Fitting a nanobody to a GntR family regulator

This site on a GntR family transcriptional regulator from Bacillales poses a mixed chemical problem. A loop carrying valine, proline and phenylalanine lies beside charged helical residues and exposed backbone. A binder has to cover the greasy parts without stranding polar groups away from water.

The target, possibly one domain of the full protein: MLELTPNLNVNSKKALYVQLYEYIKKEIKDGSIVPFTKLPAKRKLAIHLQVSKNTVEAAYEQLLAEGYIESISRKGYFVCKIEQMLFCMQD

The starting nanobody: QVQLQESGGGLVQAGGSLRLSCAASGSTSSLNMTGWYRQAPGKQRELVAVITPKASNYADSVKGRFTISRDNAKNTVYLQMDSLRPEDTAVYYCNARNRLNPRENYWGQGTQVTVSS

In silico complex, binder last:
């Protein structure tokens, strides 16, 4: 199971969803999280990190929009294959 | 300039094993992700295994049968393929890249793997 350990700071000027998004993006970009990896379900991650489900949804939506992850129907969210990430990096 | 040379392909009976090698030469220090892709006739090229200094993973269709590994001293990435099936028949390509720089994206010429029933 993938374990995410961001250091979220509720007193920061950055919204929590931005902090979570930046953490996951960094882990993908530095090779700690590789293609084929399944991200935790949104509700489970929210409970684990003690944040709202909306916080996780916003982070996942931004990762989706930027092509770092993809949604596979009835299976969840997965880190994109290398080709899809290259399209995002060019934007 | 980087060159990738695949080797280790061939003909093998179902249930057999092959080990593919991808030897890299040239200015390779910024390359941080290596993948093995395969393409069967009439099909799209698909990623089957990937490795970075921190992690590796596999497509579901090969998980438990294929193992990707790296020998940094030889600048070589391997794909150990066990329990081969006829549907694994394809040209196998090595790809090495810098994840943050699309200009640093290199492919080998491919090596044929044929699995007879």
């Amino acid at each position: 199971m993938l374990e995410l350990t961001p250091n979220l700071n509720v007193n920061s000027k950055k919204a929590l969803y931005v902090q979570l998004y930046e953490y996951i993006k960094k882990e993908i970009k530095d090779g700690s999280i590789v293609p084929f990896t399944k991200l935790p379900a949104k509700r489970k991650l929210a409970i684990h990190l003690q944040v709202s489900k909306n916080t996780v949804e916003a982070a996942y939506e931004q990762l989706l929009a930027e092509g770092y992850i993809e949604s596979i129907s009835r299976k969840g969210y997965f880190v994109c294959k290398i080709e899809q990430m290259l399209f995002c990096m060019q934007d | 300039q980087v060159q990738l040379q695949e080797s280790g392909g061939g003909l093998v009976q179902a249930g057999g094993s092959l080990r593919l090698s991808c030897a890299a030469s040239g200015s390779t220090s910024s390359l941080n992700m290596t993948g093995w892709y395969r393409q069967a006739p009439g099909k799209q090229r698909e990623l089957v295994a990937v490795i970075t200094p921190k992690a590796s993973n596999y497509a579901d269709s090969v998980k438990g049968r294929f193992t990707i590994s790296r020998d940094n001293a030889k600048n070589t990435v391997y794909l150990q393929m066990d329990s081969l099936r006829p549907e694994d028949t394809a040209v196998y390509y090595c790809n090495a890249r810098n994840r943050l720089n699309p200009r640093e994206n290199y492919w080998g010429q491919g090596t044929q793997v044929t699995v007879s029933s």

Numbering runs sequentially along each chain and follows no antibody scheme. All structures and binding effects here are computed, and none has been tested by experiment. Each round makes one replacement in the best design so far and is compared with it.

What does R97L do in the nanobody's CDR3 loop? Predicted affinity is about unchanged, and the starting design stays. Leucine lies against the target's Ile82 just as arginine does, which suggests that arginine's hydrocarbon stem is enough for this contact.

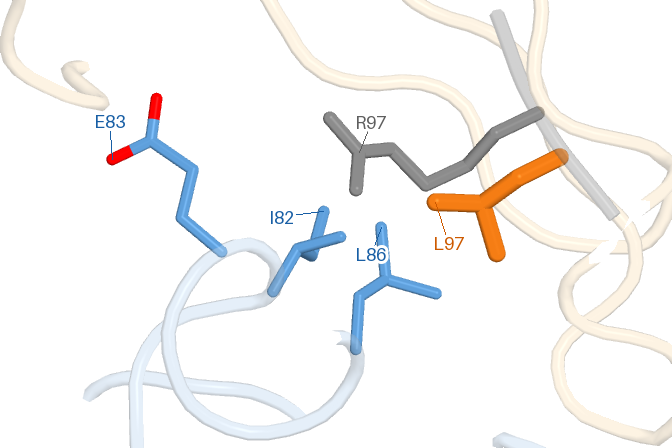
R97L near the target's Ile82, Glu83 and Leu86, with the old side chain gray, the new one orange and target residues blue. Here and below, any dashes link polar atoms that lie close in one sampled model; the text follows the consensus of the predictions, so the two can differ.

How does N57R fare in CDR2? It scores below the starting design. Asparagine hydrogen-bonds to the backbone of the target's Pro35 and rests against Phe36. With the longer, charged arginine, the nanobody has no reliable modeled placement, so the new contacts are unknown.

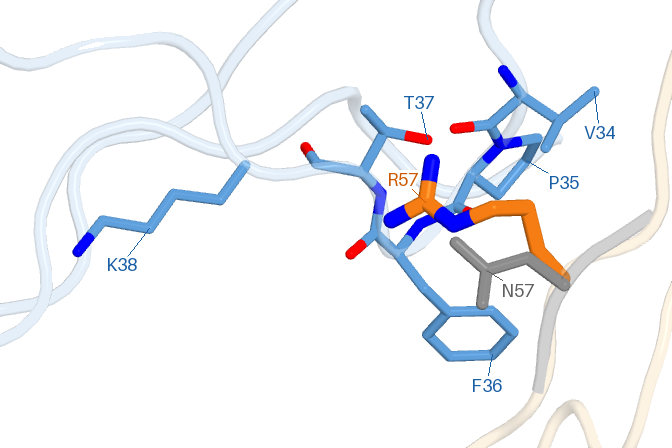
N57R, laid onto the earlier design's pose, near the target's Pro35, Phe36 and Thr37.

What about V50A, at the start of CDR2? Predicted affinity falls. Valine touches the target's Val34, Pro35, Phe36 and Ile82, while the alanine variant cannot be placed with confidence. Removing two carbons may leave a gap over this nonpolar patch.

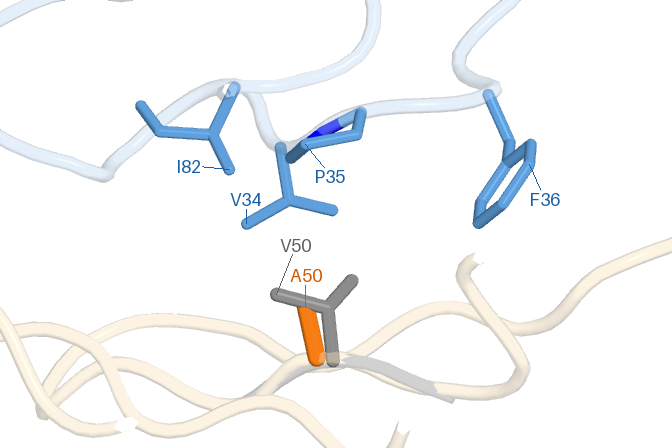
V50A with the target's Val34, Pro35, Phe36 and Ile82.

What happens with R99I in CDR3? It brings a large predicted gain and becomes the best design so far. Arginine hydrogen-bonds to the backbone of the target's Ile28 and touches Ile28 and Met85. Isoleucine instead leans on the target's Lys29, where it may suit the hydrocarbon stem while avoiding a second positive charge.

CDR2 adjusts too. The binder's Thr52 gains contact with the target's Val34, while its Val50 leaves Phe36, its Lys54 leaves Gly31 and its Asn57 loses the bond to Pro35. Giving up hydrogen bonds need not be costly.

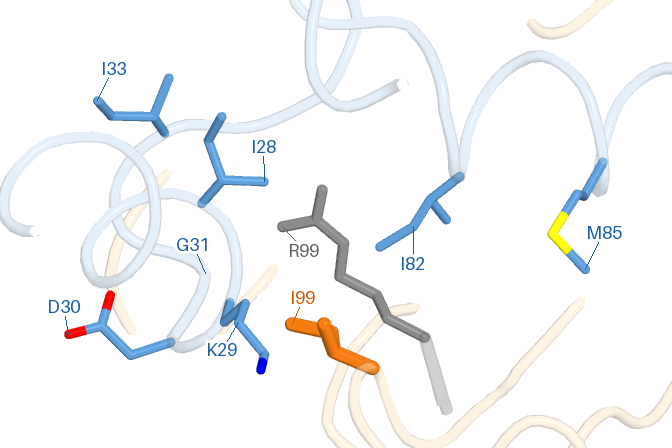
R99I among the target's Ile28, Lys29, Asp30 and Met85.

With Ile99 in place, what does S56T do in CDR2? Predicted affinity falls sharply. Both serine and threonine only graze the target's Val34, so direct contacts explain little. Elsewhere, the binder's Leu47 gains contact with the target's Pro35 and its Thr52 loses Val34, hinting at a shifted fit.

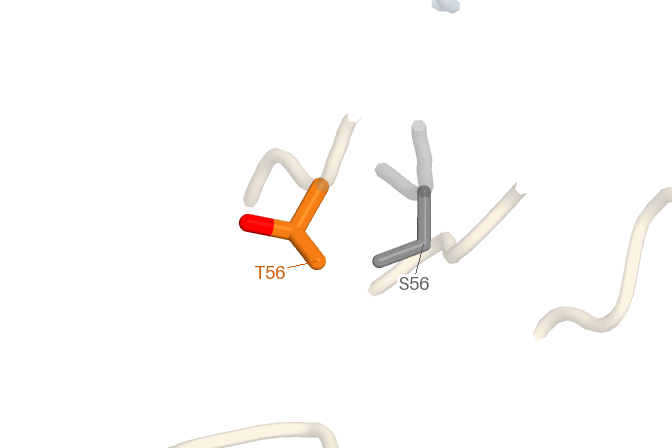
S56T, with no target residue close enough to be drawn.

How does M33I fare in CDR1? It is expected to be a much weaker binder. Methionine only brushes the target's Val34, Pro35 and Ile82, yet the isoleucine variant has no dependable bound arrangement. A flexible, unbranched chain may fit where an early branch cannot.

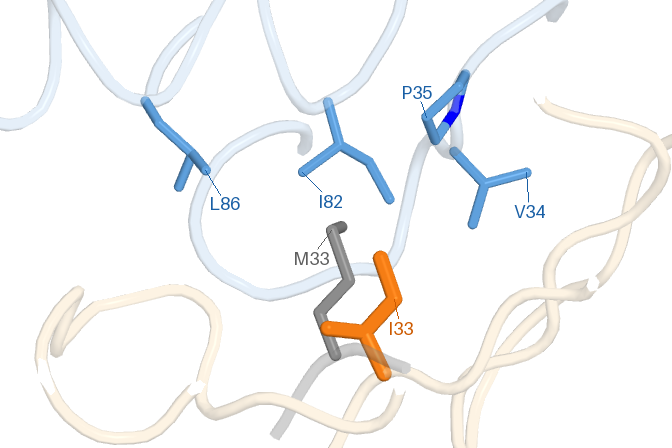
M33I near the target's Val34, Pro35, Ile82 and Leu86.

What follows from T52D in CDR2? The result is a large predicted loss. Threonine hydrogen-bonds to the backbone of the target's Gly31 and sits against Gly31 and Val34. The aspartate variant cannot be positioned reliably, perhaps because a carboxylate supplies neither a hydrogen-bond donor nor a nonpolar face.

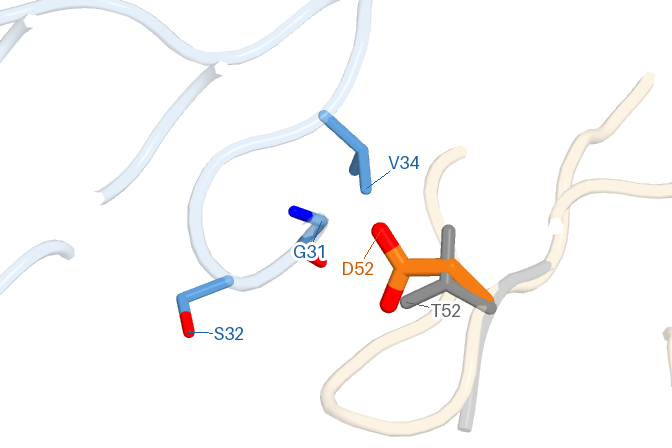
T52D, laid onto the earlier design's pose, beside the target's Gly31, Ser32 and Val34.

What does N57I do? It scores far below the best design so far. By now the binder's Asn57 hydrogen-bonds to the target's Thr37 while still touching Phe36. Isoleucine, like arginine before it, leaves the placement uncertain. Together they suggest that this position favors a compact polar side chain.

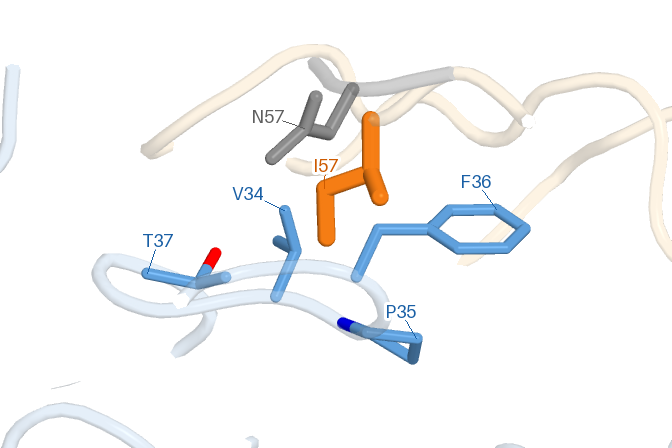
N57I, laid onto the earlier design's pose, near the target's Pro35, Phe36 and Thr37.

What is the effect of K54D in CDR2? Predicted affinity drops steeply. Lysine forms a salt bridge with the target's Asp30 and touches Ser32. No trustworthy complex emerges with aspartate, plausibly because attraction to Asp30 turns into repulsion.

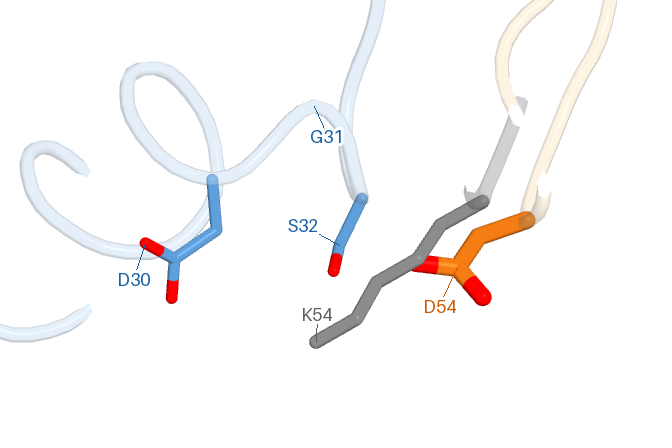
K54D with the target's Asp30, Gly31 and Ser32.

How does R97E compare? This variant is expected to bind much more weakly. Arginine's contact with the target's Ile82 disappears and glutamate finds no steady partner, although the binder's Met33 gains contact with Pro35. Since leucine is tolerated, the likely problem is negative charge beside the target's Ile82 and acidic Glu83.

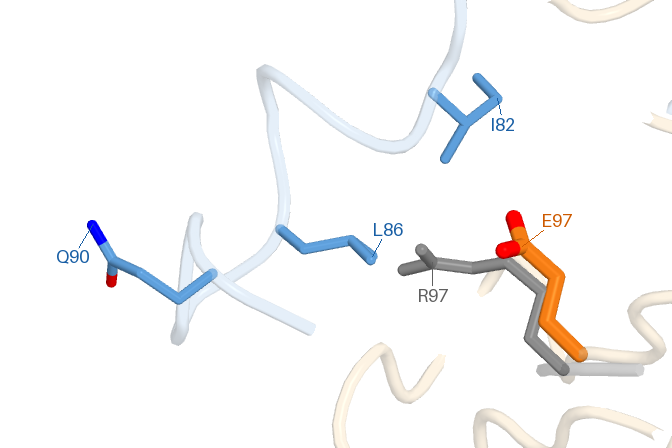
R97E near the target's Ile82, Leu86 and Gln90.

What about A59L, just past the CDR2 turn? It scores about level with the best design so far and is not kept. Alanine and leucine both rest on the target's Phe36, and the extra carbons find no new partner.

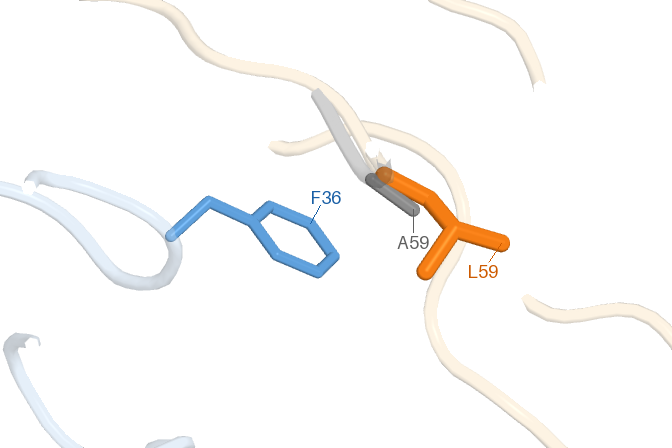
A59L beside the target's Phe36, with the old binder laid onto the new pose.

What does I99V do? It produces a predicted loss. Valine still reaches the target's Lys29, but the binder's Thr52 loses the Val34 contact that arrived with isoleucine. One carbon in CDR3 may therefore influence how CDR2 sits.

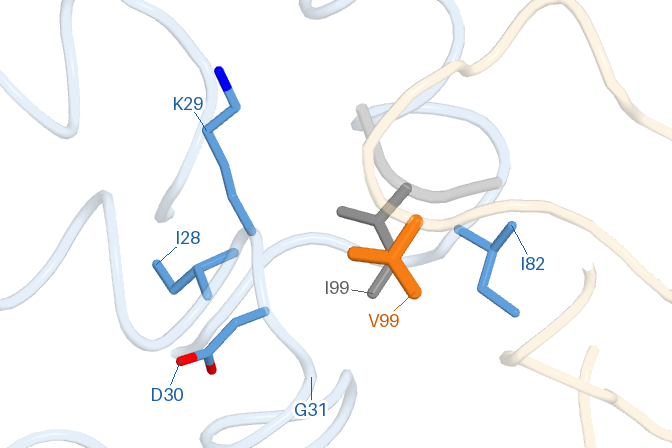
I99V near the target's Ile28, Lys29 and Asp30.

How does Y58A fare in CDR2? Predicted affinity rises, and R99I/Y58A becomes the best design so far. Tyrosine and alanine each make only glancing contact with the target's Phe36, so the contacts do not explain the gain.

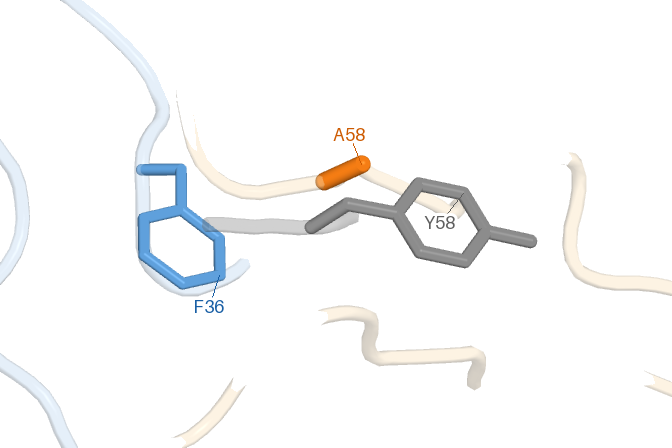
Y58A near the target's Phe36.

On this background, what does V50L do? The predicted loss is large. Valine covers the target's Val34 and Pro35, whereas leucine covers Pro35 and Ile82. The binder's Thr52 and Ala55 also leave the target's Val34, and its Tyr37 loses a hydrogen bond to Glu83. New contacts elsewhere do not compensate. With alanine also disfavored, this spot seems sized for valine.

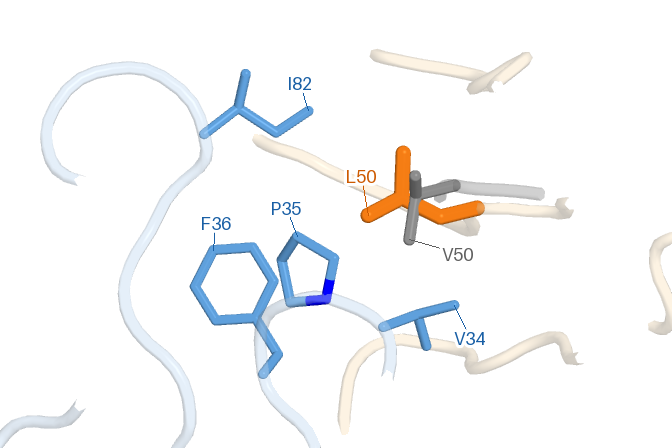
V50L with the target's Val34, Pro35, Phe36 and Ile82.

What happens with A59F? It scores well below the best design so far, by a wide margin. Phenylalanine keeps alanine's contact with the target's Phe36, but the binder's Asn57 trades its hydrogen bond to Thr37 for one to the Phe36 backbone. The ring may disturb its neighbors in a way that leucine does not.

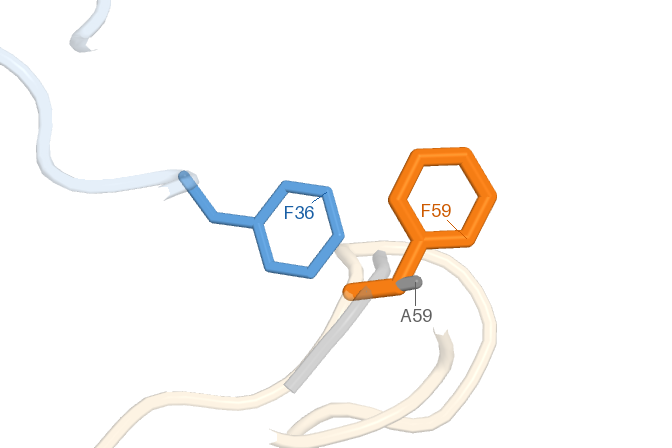
A59F beside the target's Phe36.

What is the effect of A55G in CDR2? Predicted affinity falls a long way. Alanine's methyl group sits on the target's Val34, which glycine hardly reaches. The binder's Lys54 gains a hydrogen bond to the target's Ser32 and its Met33 meets Pro35, but its Asn57 loses the bond to Thr37. Glycine probably both removes packing and loosens the turn.

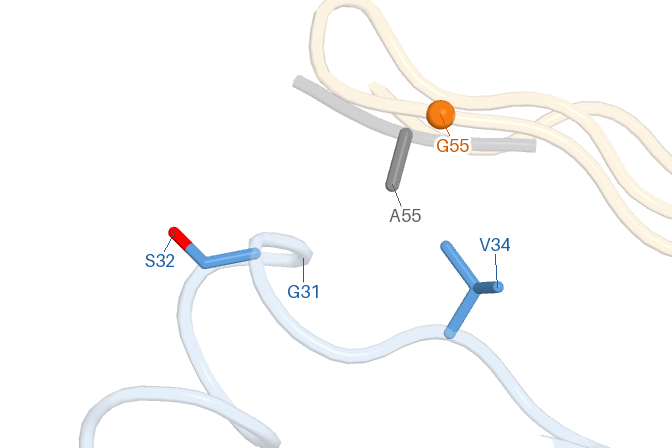
A55G near the target's Gly31, Ser32 and Val34.

The best design overall is R99I/Y58A. It is expected to be a much stronger binder than the start, though its modeled interface is only moderately certain.

Its sequence: QVQLQESGGGLVQAGGSLRLSCAASGSTSSLNMTGWYRQAPGKQRELVAVITPKASNAADSVKGRFTISRDNAKNTVYLQMDSLRPEDTAVYYCNARNILNPRENYWGQGTQVTVSS

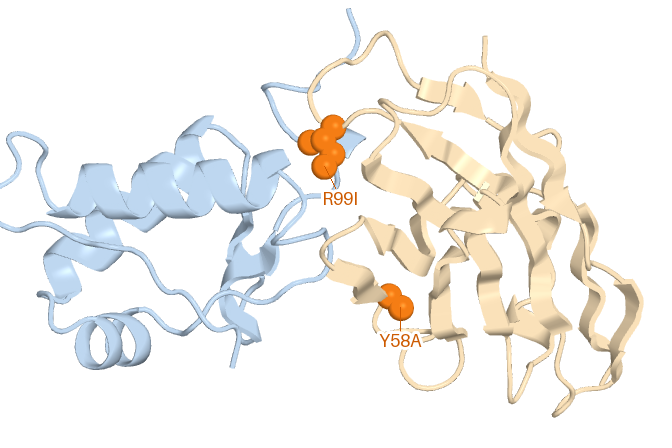
The final complex, with the target pale blue, the binder pale orange and the side chains changed by R99I/Y58A as orange spheres.

For this target, the predictions favor closely sized nonpolar side chains: the binder's Val50 over the target's Val34 and Pro35, Ala55 on Val34, Met33 at Ile82 and Ile99 against Lys29. Binder position 59 accepts alanine or leucine at the target's Phe36, and position 97 accepts arginine or leucine at Ile82. Alanine is favored over tyrosine at 58, and serine over threonine at 56, for unclear reasons.

Around these, the predictions favor specific polar pairings: the binder's Thr52 with the backbone of the target's Gly31, Lys54 with Asp30 and Asn57 with Thr37. In the final model, the binder's Tyr37 and Arg97 also engage the target's Glu83. The changes to avoid in the binder are acidic residues at 52, 54 and 97, branching at 33, resizing at 50, glycine at 55, arginine or isoleucine at 57 and an aromatic ring at 59.